A phenylalanine sits among charged and polar neighbours on a helix of our target, a TerB family tellurite resistance protein from Pseudomonadota. What should a 63-residue minibinder offer such a surface?

Target: MHPIHDVDVLLLLACSLAAKRRPADATGIMAAIDLVQGNIPAEDKLVDAFARLGRAGLIVGEEDAVSLTAAAESLIGSLPKKGENDQRLFELRGLLGAYQPAGEAPAVEVSAESLRAALLAHRAAAKGAGKNLLVPKPRPETTQARPGQRQRKPMPKQRKR

Starting binder: SYEDQIDEYFYEMQKIAANNPEARRRAFKLYVIYRKVRQNEEKLKKLVEELKIQHEEMKAAAQ

Predicted starting complex, target first:
Amino acid sequence: MHPIHDVDVLLLLACSLAAKRRPADATGIMAAIDLVQGNIPAEDKLVDAFARLGRAGLIVGEEDAVSLTAAAESLIGSLPKKGENDQRLFELRGLLGAYQPAGEAPAVEVSAESLRAALLAHRAAAKGAGKNLLVPKPRPETTQARPGQRQRKPMPKQRKR
Amino acid sequence: SYEDQIDEYFYEMQKIAANNPEARRRAFKLYVIYRKVRQNEEKLKKLVEELKIQHEEMKAAAQ
Repeated sequence: MHPIHDVDVLLLLACSLAAKRRPADATGIMAAIDLVQGNIPAEDKLVDAFARLGRAGLIVGEEDAVSLTAAAESLIGSLPKKGENDQRLFELRGLLGAYQPAGEAPAVEVSAESLRAALLAHRAAAKGAGKNLLVPKPRPETTQARPGQRQRKPMPKQRKR
Repeated sequence: SYEDQIDEYFYEMQKIAANNPEARRRAFKLYVIYRKVRQNEEKLKKLVEELKIQHEEMKAAAQ
């Protein structure tokens, strides 16, 4: 698959994380992108990436949910199971470079408006649960290095009497 | 265009390094640097917007 855009690699990995158990909605995909790299690409770049990954036969979309094709699952399954997100992105980029689509597949059409709404929903959920919810718990294989730690001492929200 | 050039370099370097662990490790280090440069670029864009706001407020206060 050539040319490769960074947003394509990121979006494919994020879809794989968000769609583990069932097709992912856009809000779950936004959360996965944020987990992988901590900033979210512009909506117009994501619209183009959804379309490119669909045409490449790597994702399929239905209304408001996205899932991986067998080809994409094979690429994701080739990734090292352990490792930092930068390593997984780098390896996936290499696999995409060698990937040859079997033919034309339908683009996945996602509007910039729906992506904006999903981003705002993700941010609202994160803000409401910012102290309680840290999504990392995947399979804590290693000891945690708390990511971008915020040394700020959190004030207990509980107002004690 | 810089993004297009960088994409072409990583595309070629990953092909060249496919069977060379040392070359893969070097390419990966450059990839990590590239990702940090992109993150810093976003931080600079945010700083420019803040500077614009503060500059206008300072000008208004001086009037």

Every structure here, and every verdict on binding, is computed rather than measured.

That phenylalanine is target F90, surrounded by Q14 from the binder's first helix and A27, F28 and Y31 from its second. The binder also reaches the target's N-terminal stretch, from H2 to D6. Each mutant is made from, and compared with, the working design, the best so far.

## E3N+F28W

Binder E3, on the first helix, has no steady partner, while F28 rests against target D86, Q87 and F90. What does E3N+F28W do to binding?

Predicted binding becomes much weaker. N3 remains free and W28 meets the same residues, but the binder shifts. The larger ring may force that movement, though neither change is tested alone.

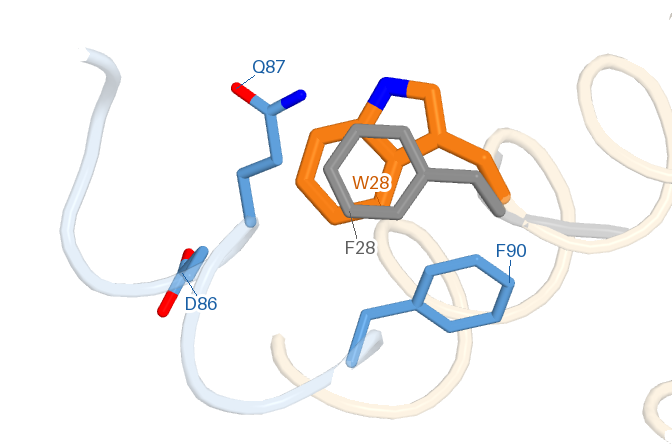
F28W beside target D86, Q87 and F90, the old binder overlaid on the new pose, with the old side chain gray, the new orange and target residues blue. These views use one predicted model apiece and draw its polar contacts as dashes; only those that persist from model to model count as bonds in the text.

## Q14W+F28M

Binder Q14 hydrogen-bonds to the backbone of target F90 and lies against F90, R93 and G94. Does Q14W+F28M, which also replaces the binder's ring beside F90, impair binding?

Yes, severely, in the prediction. No reliable bound arrangement emerges, so we can only infer that tryptophan fits glutamine's place poorly.

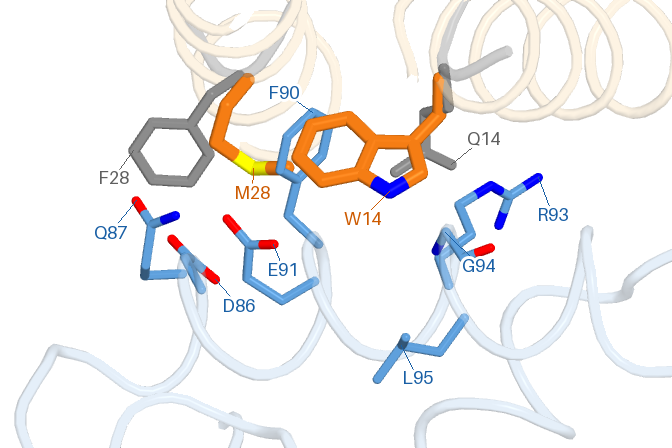
Q14W+F28M laid onto the earlier pose, near target Q87, F90, R93 and G94.

## Q14M+A27E

Binder A27, like Q14, touches target F90. Suppose we introduce Q14M+A27E: what happens?

Predicted binding falls sharply, and the binder's placement is uncertain. Methionine cannot donate glutamine's hydrogen bond, and glutamate brings bulk and charge against an aromatic ring. Either could be responsible.

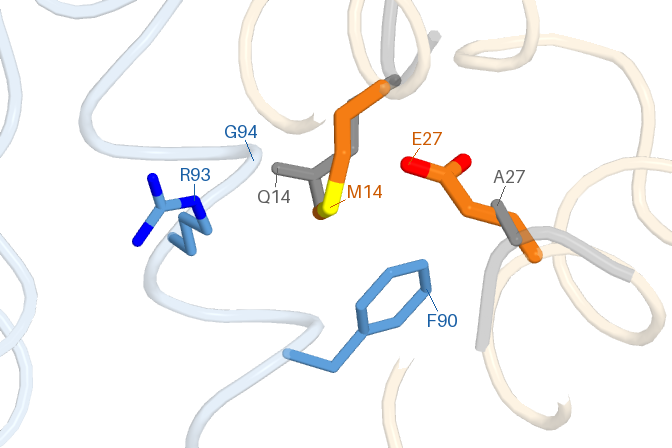
Q14M+A27E laid onto the earlier pose, with target F90, R93 and G94.

## Q14F+F28N

What follows from Q14F+F28N, which swaps the binder's amide and aromatic contacts with target F90?

Modelled binding becomes far weaker, with no dependable structure. The two chemistries appear not to be interchangeable: a phenyl ring offers the backbone no hydrogen bond.

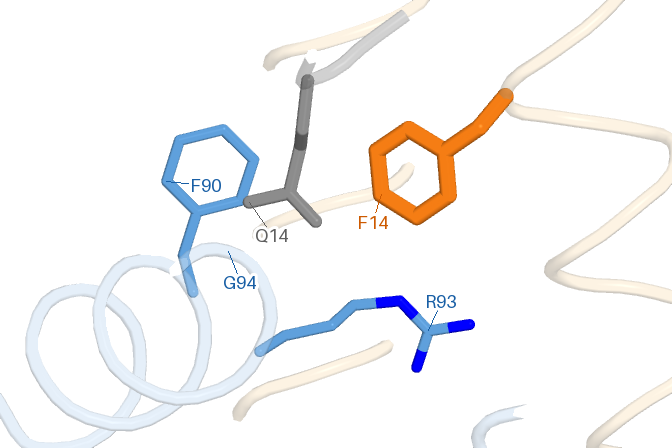
Q14F laid onto the earlier pose, with target F90, R93 and G94.

## Y31R+R38T

Binder Y31 covers target L89 and F90, and R38, in a binder loop, forms a salt bridge with target D6. Does Y31R+R38T hurt?

Yes, predicted binding suffers greatly. The new contacts cannot be trusted, but putting charge on a hydrophobic patch while removing a salt bridge could cost twice.

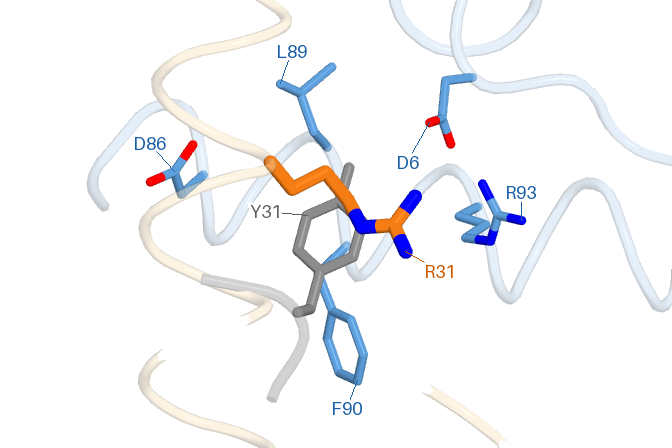
Y31R laid onto the earlier pose, near target D6, L89 and F90.

## Q14L+V32N

V32, on the binder's second helix, only grazes target D86, whereas Q14 holds the backbone of target F90. If we make Q14L+V32N, where does binding go?

It drops steeply in the model, leaving no convincing placement. Leucine is roughly glutamine's size, which hints that polarity matters here, although V32N may contribute.

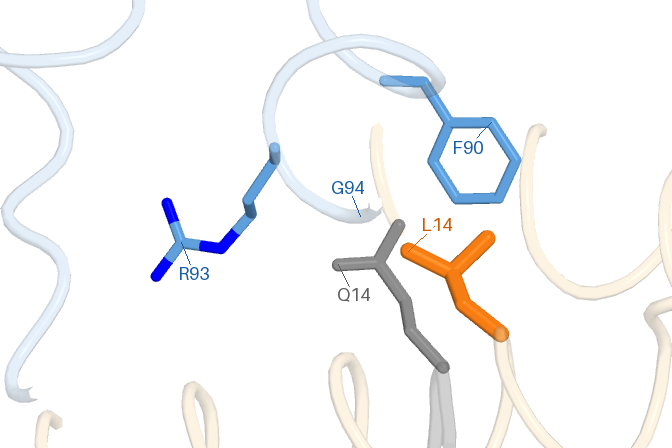
Q14L beside target F90, R93 and G94.

## F10S+F28T

F10, on the binder's first helix, leans on target R93, and F28 on target D86, Q87 and F90. What is the consequence of F10S+F28T?

Binding is predicted to be much weaker, and the complex is poorly defined. Small polar side chains probably cannot cover what the two rings cover.

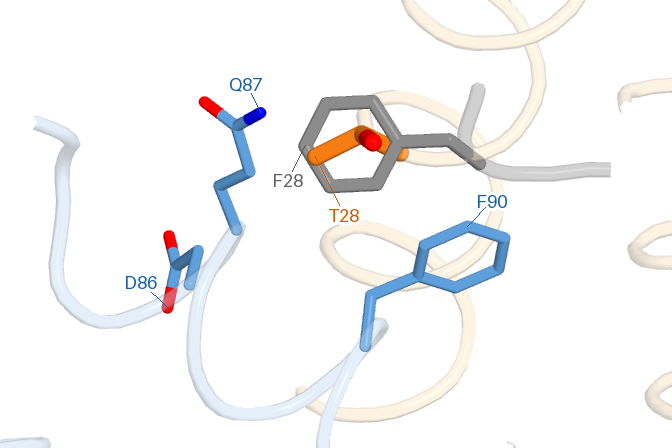
F28T beside target D86, Q87 and F90.

## F28N+E42F

E42, on the binder's third helix, just brushes target N39, while F28 spans target D86, Q87 and F90. Does F28N+E42F impair binding?

Yes, predicted binding is weaker. F42 settles against N39, but N28 keeps only F90. The added packing apparently fails to repay the loss.

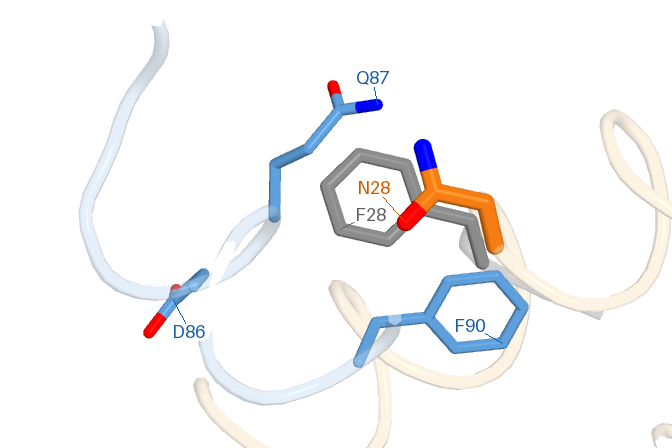
F28N beside target D86, Q87 and F90.

## Y11L+R24M

The binder's first-helix Y11 touches target H2 and G97, and its second-helix R24 pairs with target E91. Suppose we try Y11L+R24M: what happens?

Computed binding decreases. L11 retains only G97, and M24 trades the salt bridge for contact with target F90. Binder E8 loses its hydrogen bond to target H2, and binder A27 leaves F90. Binder D7 and K45 also approach like charges, target D6 and K45 respectively. Lost contacts and repulsion plausibly add up.

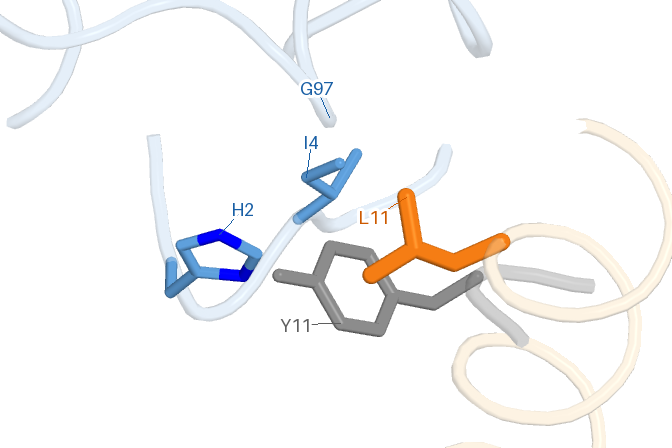
Y11L beside target H2, I4 and G97.

## Y11R+F28D

What does Y11R+F28D do, putting charges where binder rings meet target H2 and G97, and D86, Q87 and F90?

Predicted binding weakens greatly, with no credible docking. Aspartate may be repelled by target D86, and arginine may substitute poorly for tyrosine's ring.

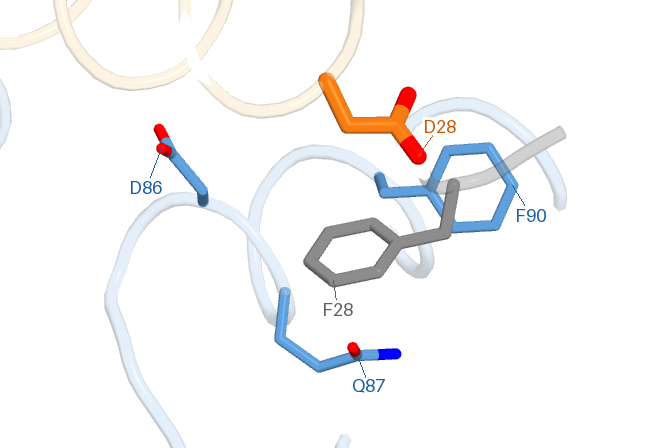
F28D laid onto the earlier pose, with target D86, Q87 and F90.

## D7E+F28M

D7, on the binder's first helix, touches target I4, hydrogen-bonds to its backbone and forms a salt bridge with target R93. Does D7E+F28M, again replacing the ring over target D86, Q87 and F90, impair binding?

No, predicted binding improves greatly, and this mutant becomes the working design. E7 lies against target H5, D6 and R93, hydrogen-bonding to the D6 backbone and, through its own backbone, to R93. M28 keeps Q87 and F90. Binder E8 and Y11 gain packing against target H2 and I4 respectively, and binder Y31 replaces Y34 in bonding to D6.

Glutamate's extra reach may seat the target's N-terminal stretch better, despite the like charge on D6, but the two changes are not separated here.

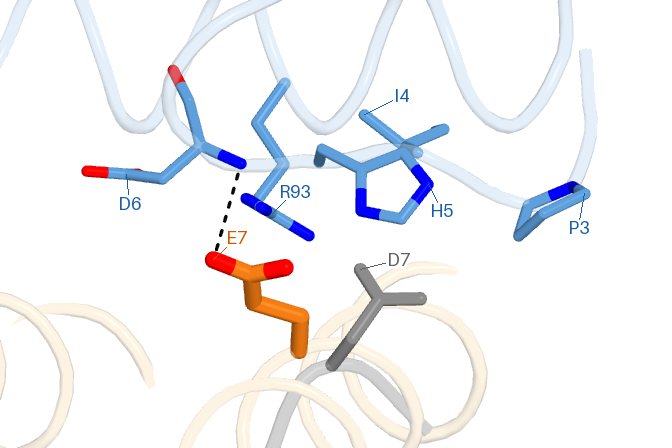
D7E among target P3, I4, H5, D6 and R93.

## Q14R+A27Y

Binder Q14 now bonds to the backbones of target F90 and G94, and A27 still touches F90. If we introduce Q14R+A27Y, what happens?

Expected binding plunges, and no clear arrangement is found. Both replacements are larger, so crowding around F90 is a reasonable guess.

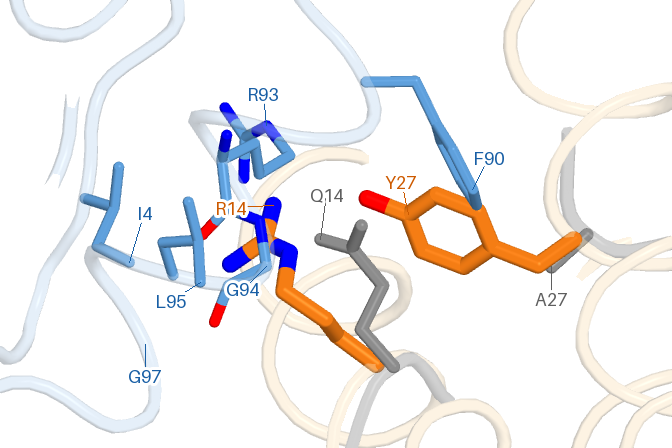
Q14R+A27Y laid onto the earlier pose, near target F90, R93 and G94.

## N20D+M28F

N20, in a binder loop, makes no lasting contact, and M28 meets target Q87 and F90. What effect does N20D+M28F have?

Modelled binding becomes far weaker. D20 stays off the target, and F28 regains target D86. Target D6 loses packing with binder E7, a hydrogen bond with Y31 and a salt bridge with R35. These contacts do not clearly explain so large a fall; perhaps the new charge disturbs the loop.

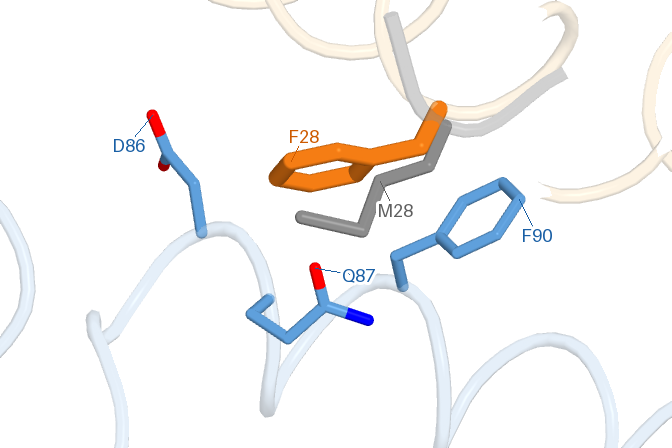
M28F beside target D86, Q87 and F90.

## M28F+R38Q

Binder R38 now only skims target Q37, while M28 remains on target Q87 and F90. Does M28F+R38Q harm binding?

Yes, predicted binding declines. F28 again reaches target D86, and Q38 hydrogen-bonds to target D6. Binder E7 moves toward target H2, P3 and I4, giving up H5 and the D6 backbone, and binder E3 loses a salt bridge with target K45. That rearrangement may be the cost.

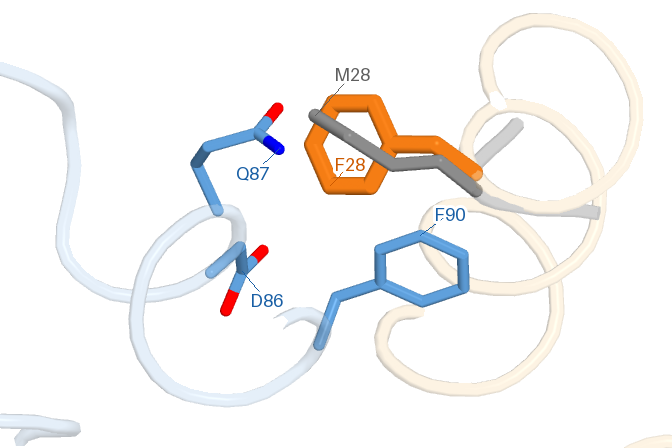
M28F with target D86, Q87 and F90.

## Q14N+Y31I

Binder Q14 hydrogen-bonds to the backbones of target F90 and G94, while binder Y31 covers target L89 and F90 and bonds to D6. If we try Q14N+Y31I, what happens to binding?

Predicted binding decreases sharply, and the model cannot place the binder reliably. Asparagine keeps the amide but may be too short to reach the backbone, and isoleucine lacks tyrosine's ring and hydroxyl. Either change could account for the loss.

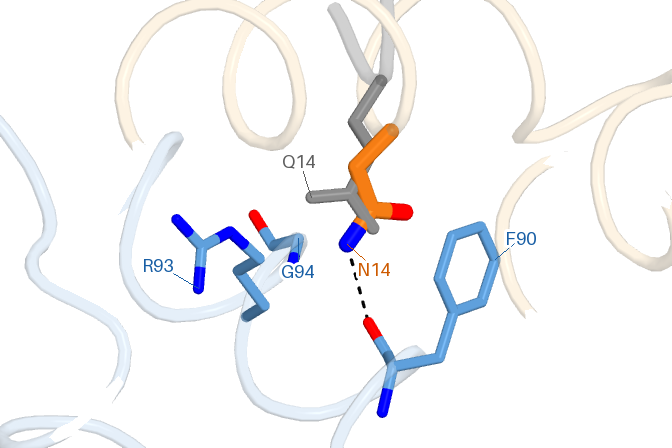
Q14N beside target F90, R93 and G94.

## M28F+L44K

L44, on the binder's third helix, has no regular target contact. What follows from M28F+L44K, which also changes the side chain resting on target Q87 and F90?

Predicted binding becomes stronger, and both changes are carried forward. F28 adds target D86, while K44 has no steady partner. Binder E7 gains a hydrogen bond to target H5, and binder Y34 takes over from Y31 at target D6. Binder R35 loses its D6 salt bridge and its packing against D86.

Since M28F appears in both weaker and stronger mutants, its companion seems to matter. Lysine might act through the binder's own fold, but no direct contact explains it.

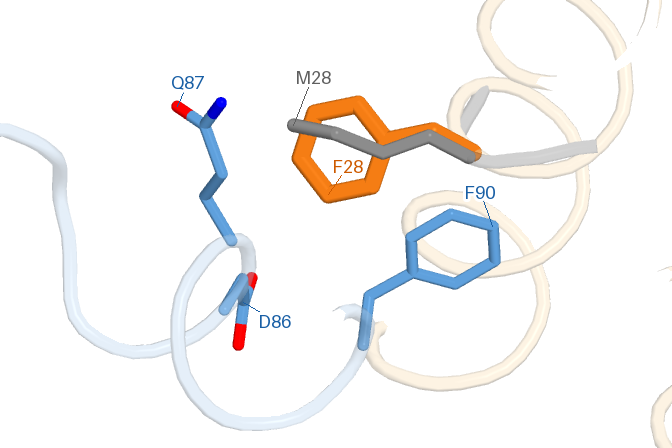
M28F against target D86, Q87 and F90.

## What the target asks for

The best design overall is the starting binder with D7E+L44K, position 28 having returned to phenylalanine. It is predicted to bind far better than the start.

Final binder: SYEDQIEEYFYEMQKIAANNPEARRRAFKLYVIYRKVRQNEEKKKKLVEELKIQHEEMKAAAQ

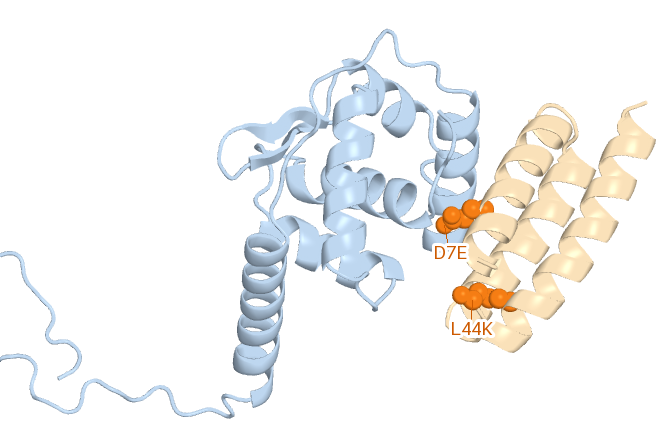
The final complex, target pale blue and binder pale orange, with D7E and L44K as orange spheres.

The predictions favor enclosing target F90 with a small binder residue at 27, phenylalanine or methionine at 28, tyrosine at 31, and glutamine at 14 to bond with the backbone. Along the target's N-terminal stretch and R93, they favor glutamate at binder position 7, supported by E8 and the rings of F10 and Y11. Binder Y34, R35 and R38 supply polar partners for target D6, Q37, D86 and N39.

They disfavor replacing binder Q14, enlarging A27, or putting tryptophan or a small polar or charged residue at 28. Because every mutant pairs two changes, these preferences remain inferences from the predicted pattern.